Engineer: The target is the molybdopterin synthase sulfur carrier subunit from Actinomycetota: MTVSVRLFAAARAAAGVGEVQVDPGSLVTILHALESDYPSLAEVLPRCSYLVDGVAVHGDLDEVMVSDGLELDVLPPFAGG

The starting binder is an antibody Fv: VH: QITLKESGPTLVKPTQTLTLTCTFSGFSDSVIDVWDSWIRQPPGKALEWLASILNKDIKLYNPSLKSRLTVTKDTSKNQVVLTMTNMDPVDTATYYCARADEDDNAYWGQGTLVTVSS VL: DIQMTQSPSSLSTSVGDRVTITCRASQDINDLLAWYQQKPGKAPKLLIYDADTLASGVASRFSGSGSGTDFTFTISSLQPEDVATYFCQQNKDPPYTFGQGTKLEIK

Structure prediction before any mutation:
């Protein structure tokens, strides 16, 4: 029925929550929905990387589909190794 | 005082499994959402990122080595452990652990040279 | 994987000279690039993160610029203690890849 989104570090701080549920869809659609619900994410999300059910996302985010029951992890930028 | 210390064997035979432990000291108990990483450097060569862990359950591996690597974190011991299977002489390198804190500071251990030879 | 290509691979110049090292990413990494200094037998030291932000305690003669795919690291006036190998690293997407390094020497 839904996608579980985990938010870490700056994304968690910007949203004020560490986990939310969103409708399934393309990754781009999900990110837009998150920005609509949490406007402060708009400047954070471009710097993030993403895991869909533990698998790193590469390439065109429009073509990445996140199905019902999967988990999306929004990871902070990496620094220091 | 903040320190990271790598520990483990310095000599390993081909096909053996390497286990390295990074012990963190001087960090606040309230530290969350920080990346802990393992990086290696063969003598005279570039750094190579191996694995990172965020919290206990977000684990990322260099895909060229993924089948051989496992990273775990024990927060009660302030330790991050790397296991690398089927060691080969080409894996001879200095192995570093590192942590990036929430203020974008980078902390590296001194490194430990692991030699793989018969 | 995002490939990082540094130029030049080695550089020899004089104290007081301006040093420029470049790093190119195989795809857009925004400004998520770090520069490290490594002296023989030592761990790398972070000098610059987010392409242009000096890490705490780093001398002001070090600077960085760029975004997207092309990045530049500059030492405005080379000092004797700056002899080292310099590496870039992209921090956008795992695997977090390093450049092959630039060995800097003094003539």
């Amino acid at each position: 029925m839904t996608v579980s989104v985990r938010l870490f570090a700056a994304a968690r701080a910007a949203a004020g929550v560490g986990e939310v549920q969103v409708d399934p869809g393309s990754l781009v659609t999900i990110l837009h929905a998150l920005e609509s619900d949490y406007p402060s994410l708009a400047e954070v999300l471009p710097r993030c990387s993403y895991l869909v059910d533990g698998v790193a996302v590469h390439g065109d985010l429009d073509e990445v589909m996140v199905s019902d029951g999967l988990e999306l992890d929004v990871l902070p930028p990496f620094a220091g190794g | 005082q903040i320190t990271l210390k790598e520990s483990g064997p310095t000599l390993v035979k081909p096909t053996q499994t390497l286990t390295l432990t990074c012990t963190f000291s001087g960090f606040s108990d309230s530290v969350i959402d920080v990346w802990d990483s393992w990086i290696r450097q063969p003598p005279g060569k570039a750094l190579e990122w191996l694995a990172s862990i965020l919290n206990k359950d977000i684990k990322l591996y260099n895909p060229s080595l993924k089948s051989r690597l496992t990273v775990t974190k024990d927060t009660s011991k302030n330790q991050v452990v790397l296991t690398m299977t089927n060691m080969d002489p080409v894996d001879t390198a200095t192995y570093y652990c590192a942590r990036a804190d929430e203020d974008d500071n980078a902390y590296w251990g001194q490194g430990t040279l692991v030699t793989v030879s018969s | 994987d995002i490939q990082m290509t540094q130029s030049p691979s080695s550089l020899s110049t004089s104290v007081g000279d301006r040093v420029t090292i470049t790093c190119r990413a195989s795809q857009d990494i925004n400004d998520l690039l770090a520069w490290y200094q490594q002296k023989p037998g030592k761990a790398p030291k972070l000098l610059i993160y987010d392409a242009d932000t000096l890490a705490s305690g780093v001398a002001s003669r070090f600077s960085g610029s760029g975004s997207g795919t092309d990045f530049t690291f500059t030492i405005s006036s080379l000092q004797p203690e700056d002899v080292a190998t310099y590496f870039c690293q992209q921090n956008k997407d795992p695997p977090y890849t390093f450049g092959q390094g630039t060995k800097l020497e003094i003539k």

What does the site look like?

Analyst: All the structures and binding effects here are predicted, not measured. Binder residues carry HC or LC for heavy or light chain, numbered sequentially along each; unlabelled residues are the target's.

The target's strands present hydrophobic Phe8, Leu51 and Leu75, beside Arg6 and Asp73, to CDR-H2. Its tail, from Pro77 through Phe78 to Gly81, reaches between the antibody chains. Helical Arg12 pairs with HC Asp33, and Arg47 with LC Asp31 and LC Asp50. The best design so far serves as the template for each mutant.

Engineer: Which way does affinity move with tyrosine in place of HC Ile58, serine in place of LC Asn30 and tyrosine in place of LC Leu32?

Analyst: Sharply downward, by prediction. HC Ile58, in CDR-H2, lies against Phe8, Leu51, Asp73 and Leu75. Tyrosine reaches Arg6 and hydrogen-bonds to Asp73, but both it and HC Leu60 lose Leu51. In CDR-L1, LC Ser30 gives up a faint contact, while LC Tyr32 bonds to the Arg47 backbone. Uncovering Leu51 may outweigh the new bonds, though no edit is isolated.

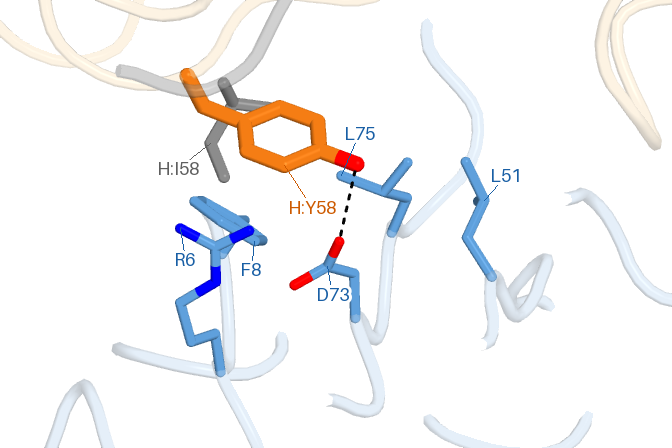
Tyrosine in place of HC Ile58 near Phe8, Leu51 and Asp73, with the old binder laid onto the new pose, the old side chain gray, the new one orange and target residues blue. Each close-up shows one of several predicted models, with close polar atoms joined by dashes; the text counts only contacts that most of the models share.

Engineer: Can methionine in place of HC Asp104, tryptophan in place of LC Leu32 and phenylalanine in place of LC Tyr96 beat the template?

Analyst: No, the prediction is a tie. HC Asp104, in CDR-H3, only grazes Ala79, whereas methionine rests on Phe78 and Ala79. LC Trp32 keeps Arg47 and adds Pro77, but LC Phe96, in CDR-L3, loses the tyrosine's contact with Phe78. Gains and losses along the tail may cancel.

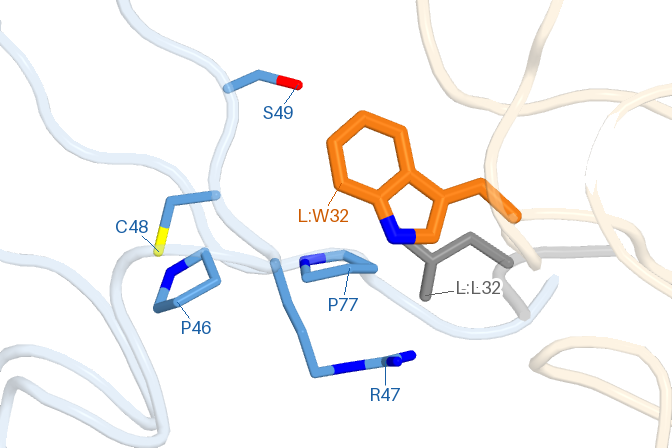
Tryptophan in place of LC Leu32, near Arg47 and Pro77.

Engineer: Is arginine in place of HC Asp33 affinity-enhancing, affinity-reducing or neutral?

Analyst: Affinity-reducing, as modelled. This CDR-H1 aspartate touches Phe8, hydrogen-bonds to the Ala9 backbone and forms a salt bridge with Arg12. Arginine gives those up and sets its own positive charge beside Arg12, so repulsion is the likely cost.

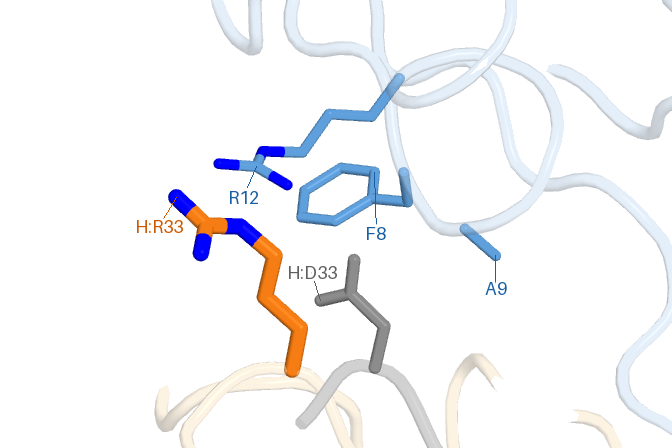
Arginine in place of HC Asp33, with Phe8, Ala9 and Arg12.

Engineer: Which binds more tightly, the template or a mutant with methionine in place of HC Asp33?

Analyst: Neither; their predicted affinities look equivalent. Methionine keeps contact with Ala9 but loses the salt bridge and hydrogen bond, while HC Ser37 and HC Trp108 gain bonds to the tail's backbone. This suggests that avoiding a positive charge here matters more than keeping a negative one.

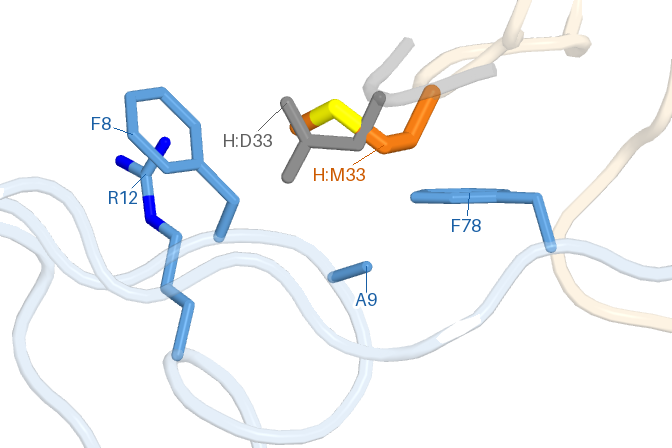
Methionine in place of HC Asp33, with Phe8, Ala9 and Arg12.

Engineer: Where does affinity go with methionine in place of HC Leu54, arginine in place of HC Ile58 and leucine in place of LC Tyr96?

Analyst: Downward; it is expected to drop. HC Arg58 forms salt bridges with Glu71 and Asp73, but sits near positive Arg6 and loses the isoleucine's contacts with Leu51 and Leu75. HC Met54 keeps Phe8 and adds Pro76, and LC Leu96 retains Phe78. Trading hydrophobic cover for mixed charges is a plausible cause, although the edits come together.

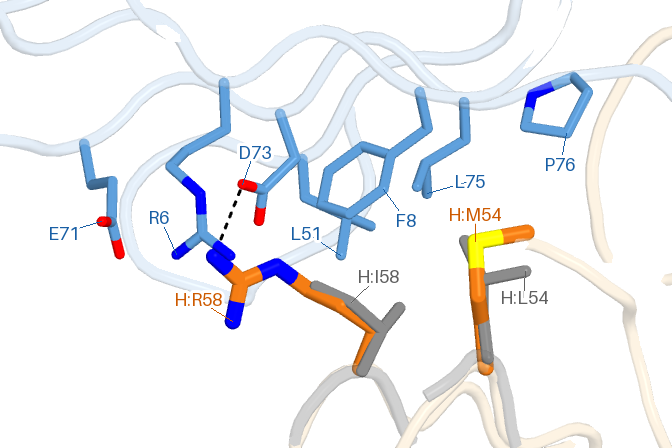
Arginine in place of HC Ile58 and methionine in place of HC Leu54, near Arg6, Phe8, Glu71 and Asp73.

Engineer: Can a mutant with isoleucine in place of HC Trp35, tryptophan in place of HC Ser37 and glutamine in place of LC Leu32 out-bind the template?

Analyst: No, it is predicted to fall far short. In the template, HC Trp35 lies against Leu75, Pro76 and Phe78, HC Ser37 brushes Phe78 and Gly81, and LC Leu32 meets Arg47. The mutant cannot be placed reliably on the target, so its contacts offer no explanation.

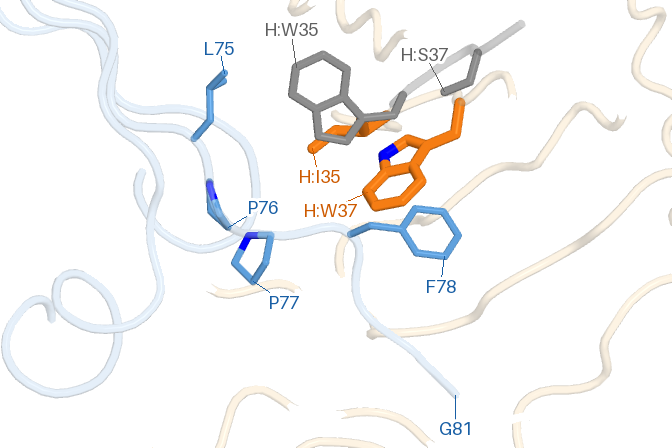
Isoleucine in place of HC Trp35 and tryptophan in place of HC Ser37, with Leu75, Phe78 and Gly81.

Engineer: How would you classify histidine in place of HC Leu54?

Analyst: Neutral for predicted affinity. Either side chain rests on Phe8 from CDR-H2. Nearby, HC Lys56 picks up Phe8 and HC Ile58 loses Asp73. A modest ring apparently covers Phe8 about as well as leucine does.

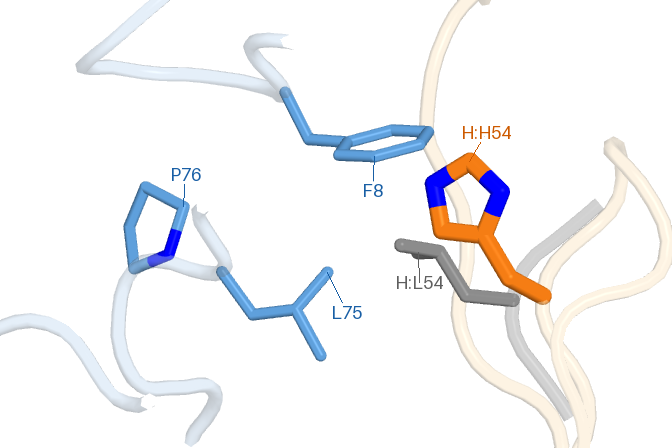
Histidine in place of HC Leu54, beside Phe8, Leu75 and Pro76.

Engineer: Compare phenylalanine in place of HC Asn55 with the template. Which binds more tightly?

Analyst: Neither, according to the predictions. The CDR-H2 asparagine hardly reaches Phe8, while phenylalanine meets Phe8, Leu75 and Phe78. However, HC Asp33 and HC Leu54 lose Phe8, and HC Trp35 loses Leu75. The ring seems to take over surface its neighbours already cover.

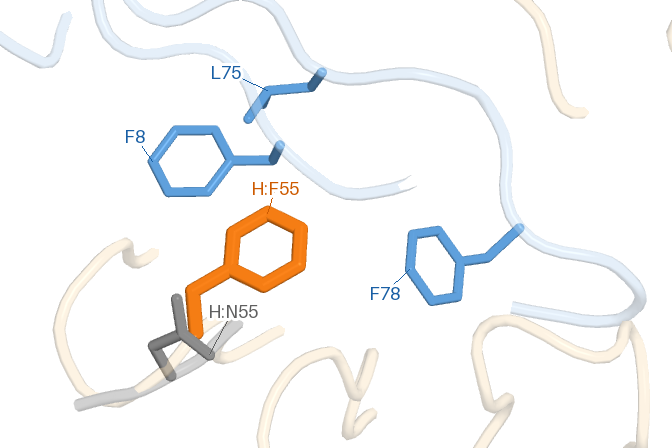
Phenylalanine in place of HC Asn55, with Phe8, Leu75 and Phe78.

Engineer: In which direction does phenylalanine in place of HC Ala100 shift affinity?

Analyst: Neither direction; computed affinity is about unchanged. This CDR-H3 position keeps Ala79 and adds Phe78, while HC Asp33 loses Phe8. There appears to be room for a ring, but no net reward.

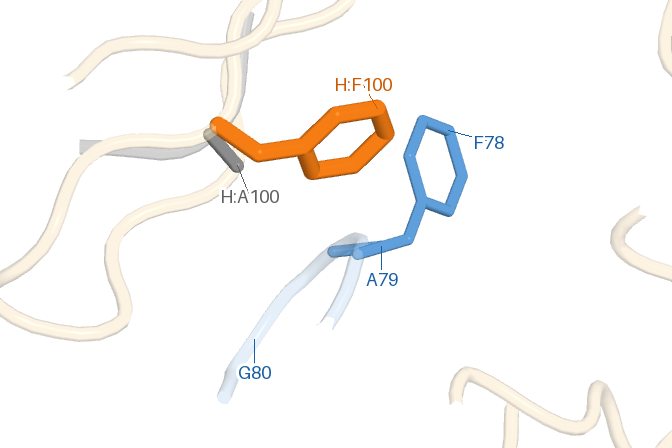
Phenylalanine in place of HC Ala100, near Phe78, Ala79 and Gly80.

Engineer: Can histidine in place of HC Ala98 give tighter binding than the template?

Analyst: Yes, it is predicted to. Alanine, at the base of CDR-H3, has no stable contact with the target, whereas histidine reaches Phe78. HC Trp35 also gains a bond to the Pro77 backbone, HC Leu54 meets Pro76 and HC Ile58 meets Arg6. The larger side chain may help seat the tail. This mutant becomes the template.

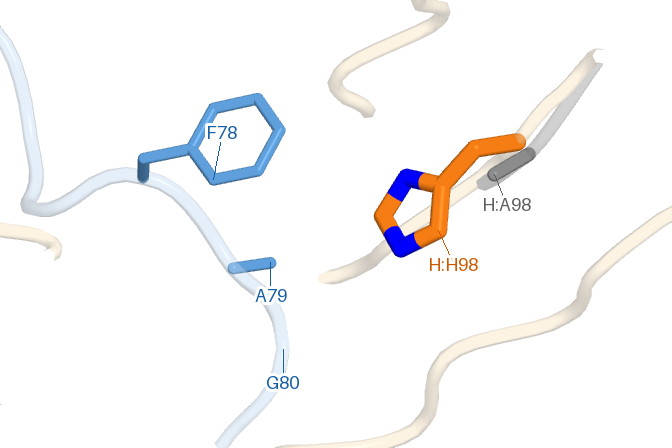
Histidine in place of HC Ala98, near Phe78, Ala79 and Gly80.

Engineer: Does glutamate in place of HC Leu60 enhance affinity, reduce it or leave it alone?

Analyst: It greatly reduces modelled affinity. In this template the CDR-H2 leucine covers Leu51 and Leu75. Glutamate holds neither, and HC Trp35 and HC Leu54 both lose Pro76. A carboxylate prefers water and is probably a poor partner for this hydrophobic patch.

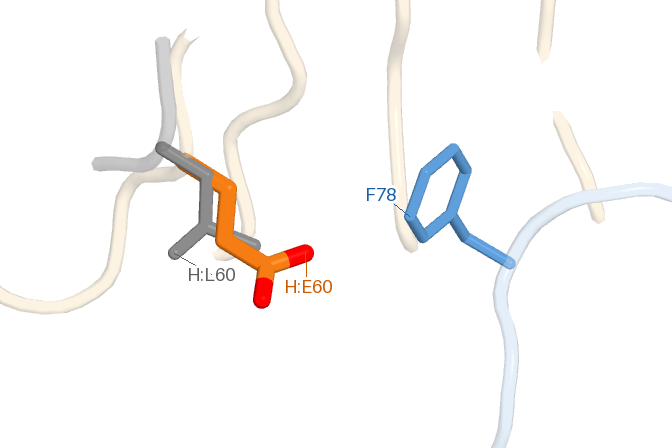
Glutamate in place of HC Leu60, with Phe78 drawn and the old binder laid onto the new pose.

Engineer: Take leucine in place of HC Trp35, alanine in place of HC His98 and valine in place of LC Leu32. Does the mutant or the template bind more tightly?

Analyst: The mutant, by prediction. HC Leu35, in CDR-H1, keeps Phe78 but sheds the tryptophan's contacts with Leu75, Pro76 and Pro77. HC Ala98 loses Phe78, and LC Val32 touches Arg47 and Pro77 as leucine does. Elsewhere, HC Ile39 gains Phe78, LC Tyr49 gains Gly80, and the LC Lys92 backbone bonds to Ser49. Smaller side chains may let the target settle differently, but no single edit can take the credit. All three carry forward into the template, undoing the histidine edit.

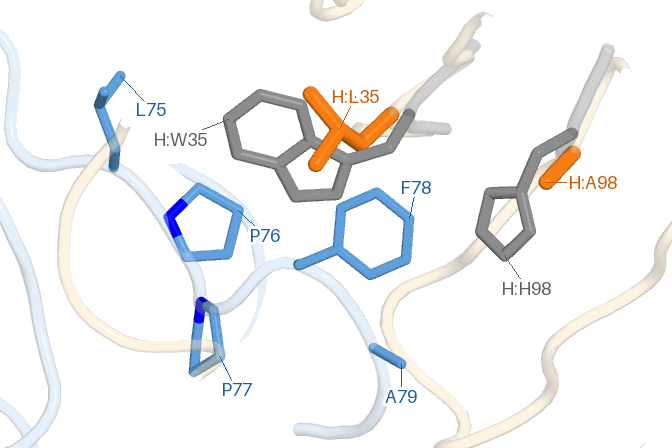
Leucine in place of HC Trp35 and alanine in place of HC His98, with Leu75, Pro77 and Phe78.

Engineer: Which way does affinity shift with phenylalanine in place of HC Ser37, valine in place of HC Leu54 and leucine in place of HC Glu102?

Analyst: Downward, the predictions say. HC Ser37 touches Phe78 in this template; phenylalanine meets Gly80 instead, and HC Ile39 and HC Trp49 also lose Phe78. HC Val54 keeps Phe8 and swaps Pro76 for Leu75, while HC Leu102 stays on Ala9. The added ring may displace the tail, though the other edits could contribute.

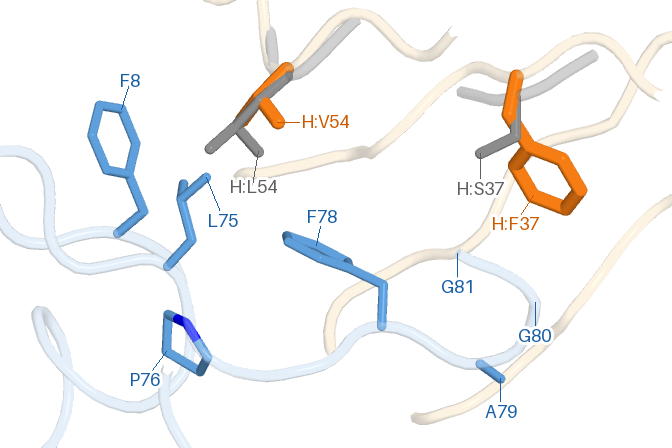
Valine in place of HC Leu54 and phenylalanine in place of HC Ser37, with Phe8, Leu75, Phe78 and Gly80.

Engineer: Can a mutant with glutamine in place of LC Lys92 out-bind the template?

Analyst: Yes, as modelled it can. The CDR-L3 lysine hydrogen-bonds to the Cys48 backbone. Glutamine bonds to the Pro46 backbone instead, lies against Arg47 and keeps the main-chain bond to Ser49. A neutral amide probably suits the neighbourhood of Arg47 better than another positive charge. Phe78 also changes partners, leaving HC Ser37, HC Ile39 and HC Trp49 for HC Asp33 and HC Leu54. The edit joins the template.

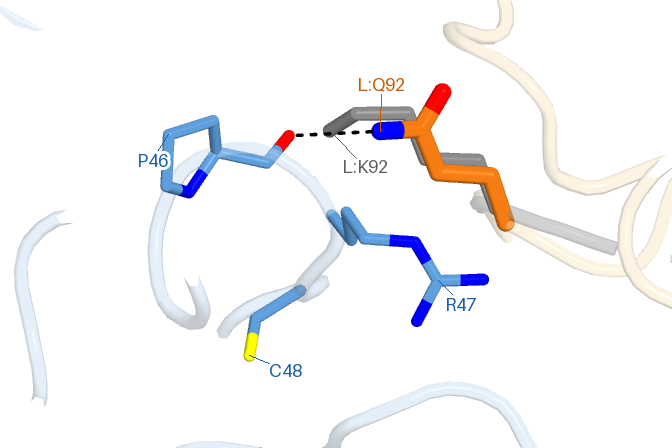
Glutamine in place of LC Lys92, beside Pro46, Arg47 and Cys48.

Engineer: How would you classify tryptophan in place of HC Leu54?

Analyst: Strongly affinity-reducing, by prediction. Leucine now touches Phe8, Leu75 and Phe78; tryptophan keeps them all and adds Pro76, while HC Ala106 loses Gly80. The contacts do not explain so large a drop. Since histidine is tolerated in an earlier template, the greater bulk of tryptophan is one possibility.

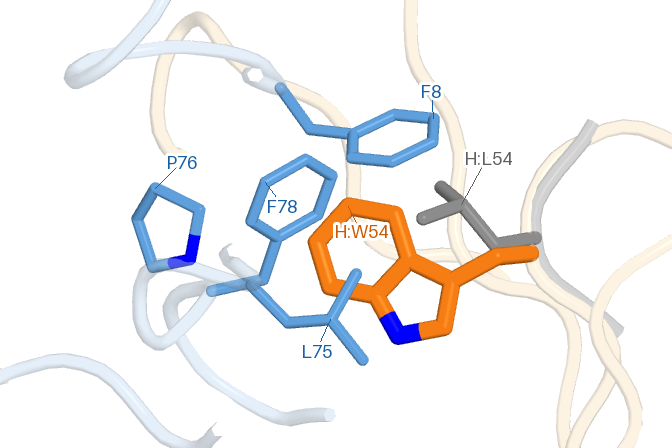
Tryptophan in place of HC Leu54, with Phe8, Leu75, Pro76 and Phe78.

Engineer: Which design ranks highest overall?

Analyst: The one with leucine in place of HC Trp35, valine in place of LC Leu32 and glutamine in place of LC Lys92. It is predicted to bind far better than the start, with a confidently modelled interface: VH: QITLKESGPTLVKPTQTLTLTCTFSGFSDSVIDVLDSWIRQPPGKALEWLASILNKDIKLYNPSLKSRLTVTKDTSKNQVVLTMTNMDPVDTATYYCARADEDDNAYWGQGTLVTVSS VL: DIQMTQSPSSLSTSVGDRVTITCRASQDINDVLAWYQQKPGKAPKLLIYDADTLASGVASRFSGSGSGTDFTFTISSLQPEDVATYFCQQNQDPPYTFGQGTKLEIK

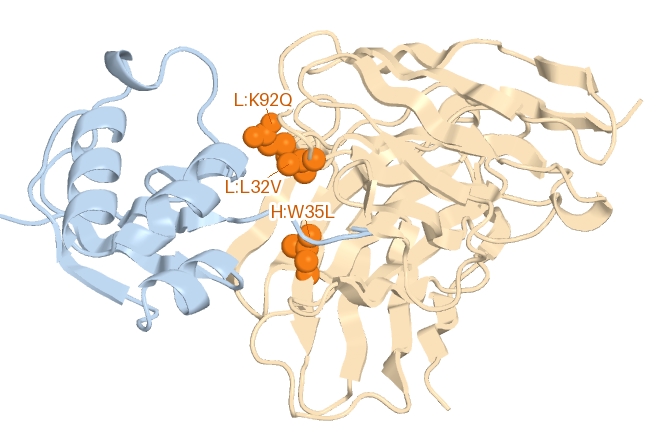
The whole final complex, with the target pale blue, the binder pale orange and side chains that differ from the start as orange spheres.

Engineer: What does this target want from a binder?

Analyst: The predictions favor medium-sized hydrophobic side chains over Phe8, Leu51 and Leu75, supplied by HC Leu54, HC Ile58 and HC Leu60, although the case for HC Ile58 rests on combined edits. Around Arg47 they favor acidic LC Asp31 and LC Asp50 with neutral, hydrogen-bonding LC Gln92. Arg12 pairs with HC Asp33 and HC Glu102, though methionine can stand in for the aspartate. Along the tail, they favor the compact combination of HC Leu35 on Phe78 and LC Val32 on Pro77, with LC Tyr36 and LC Asn91 bonding to the backbone.

They disfavor a positive charge at HC position 33, a carboxylate at HC position 60, tryptophan at HC position 54 and, less certainly, large rings at HC position 37. Extra contacts alone do not reliably raise predicted affinity, especially when they displace a neighbour's.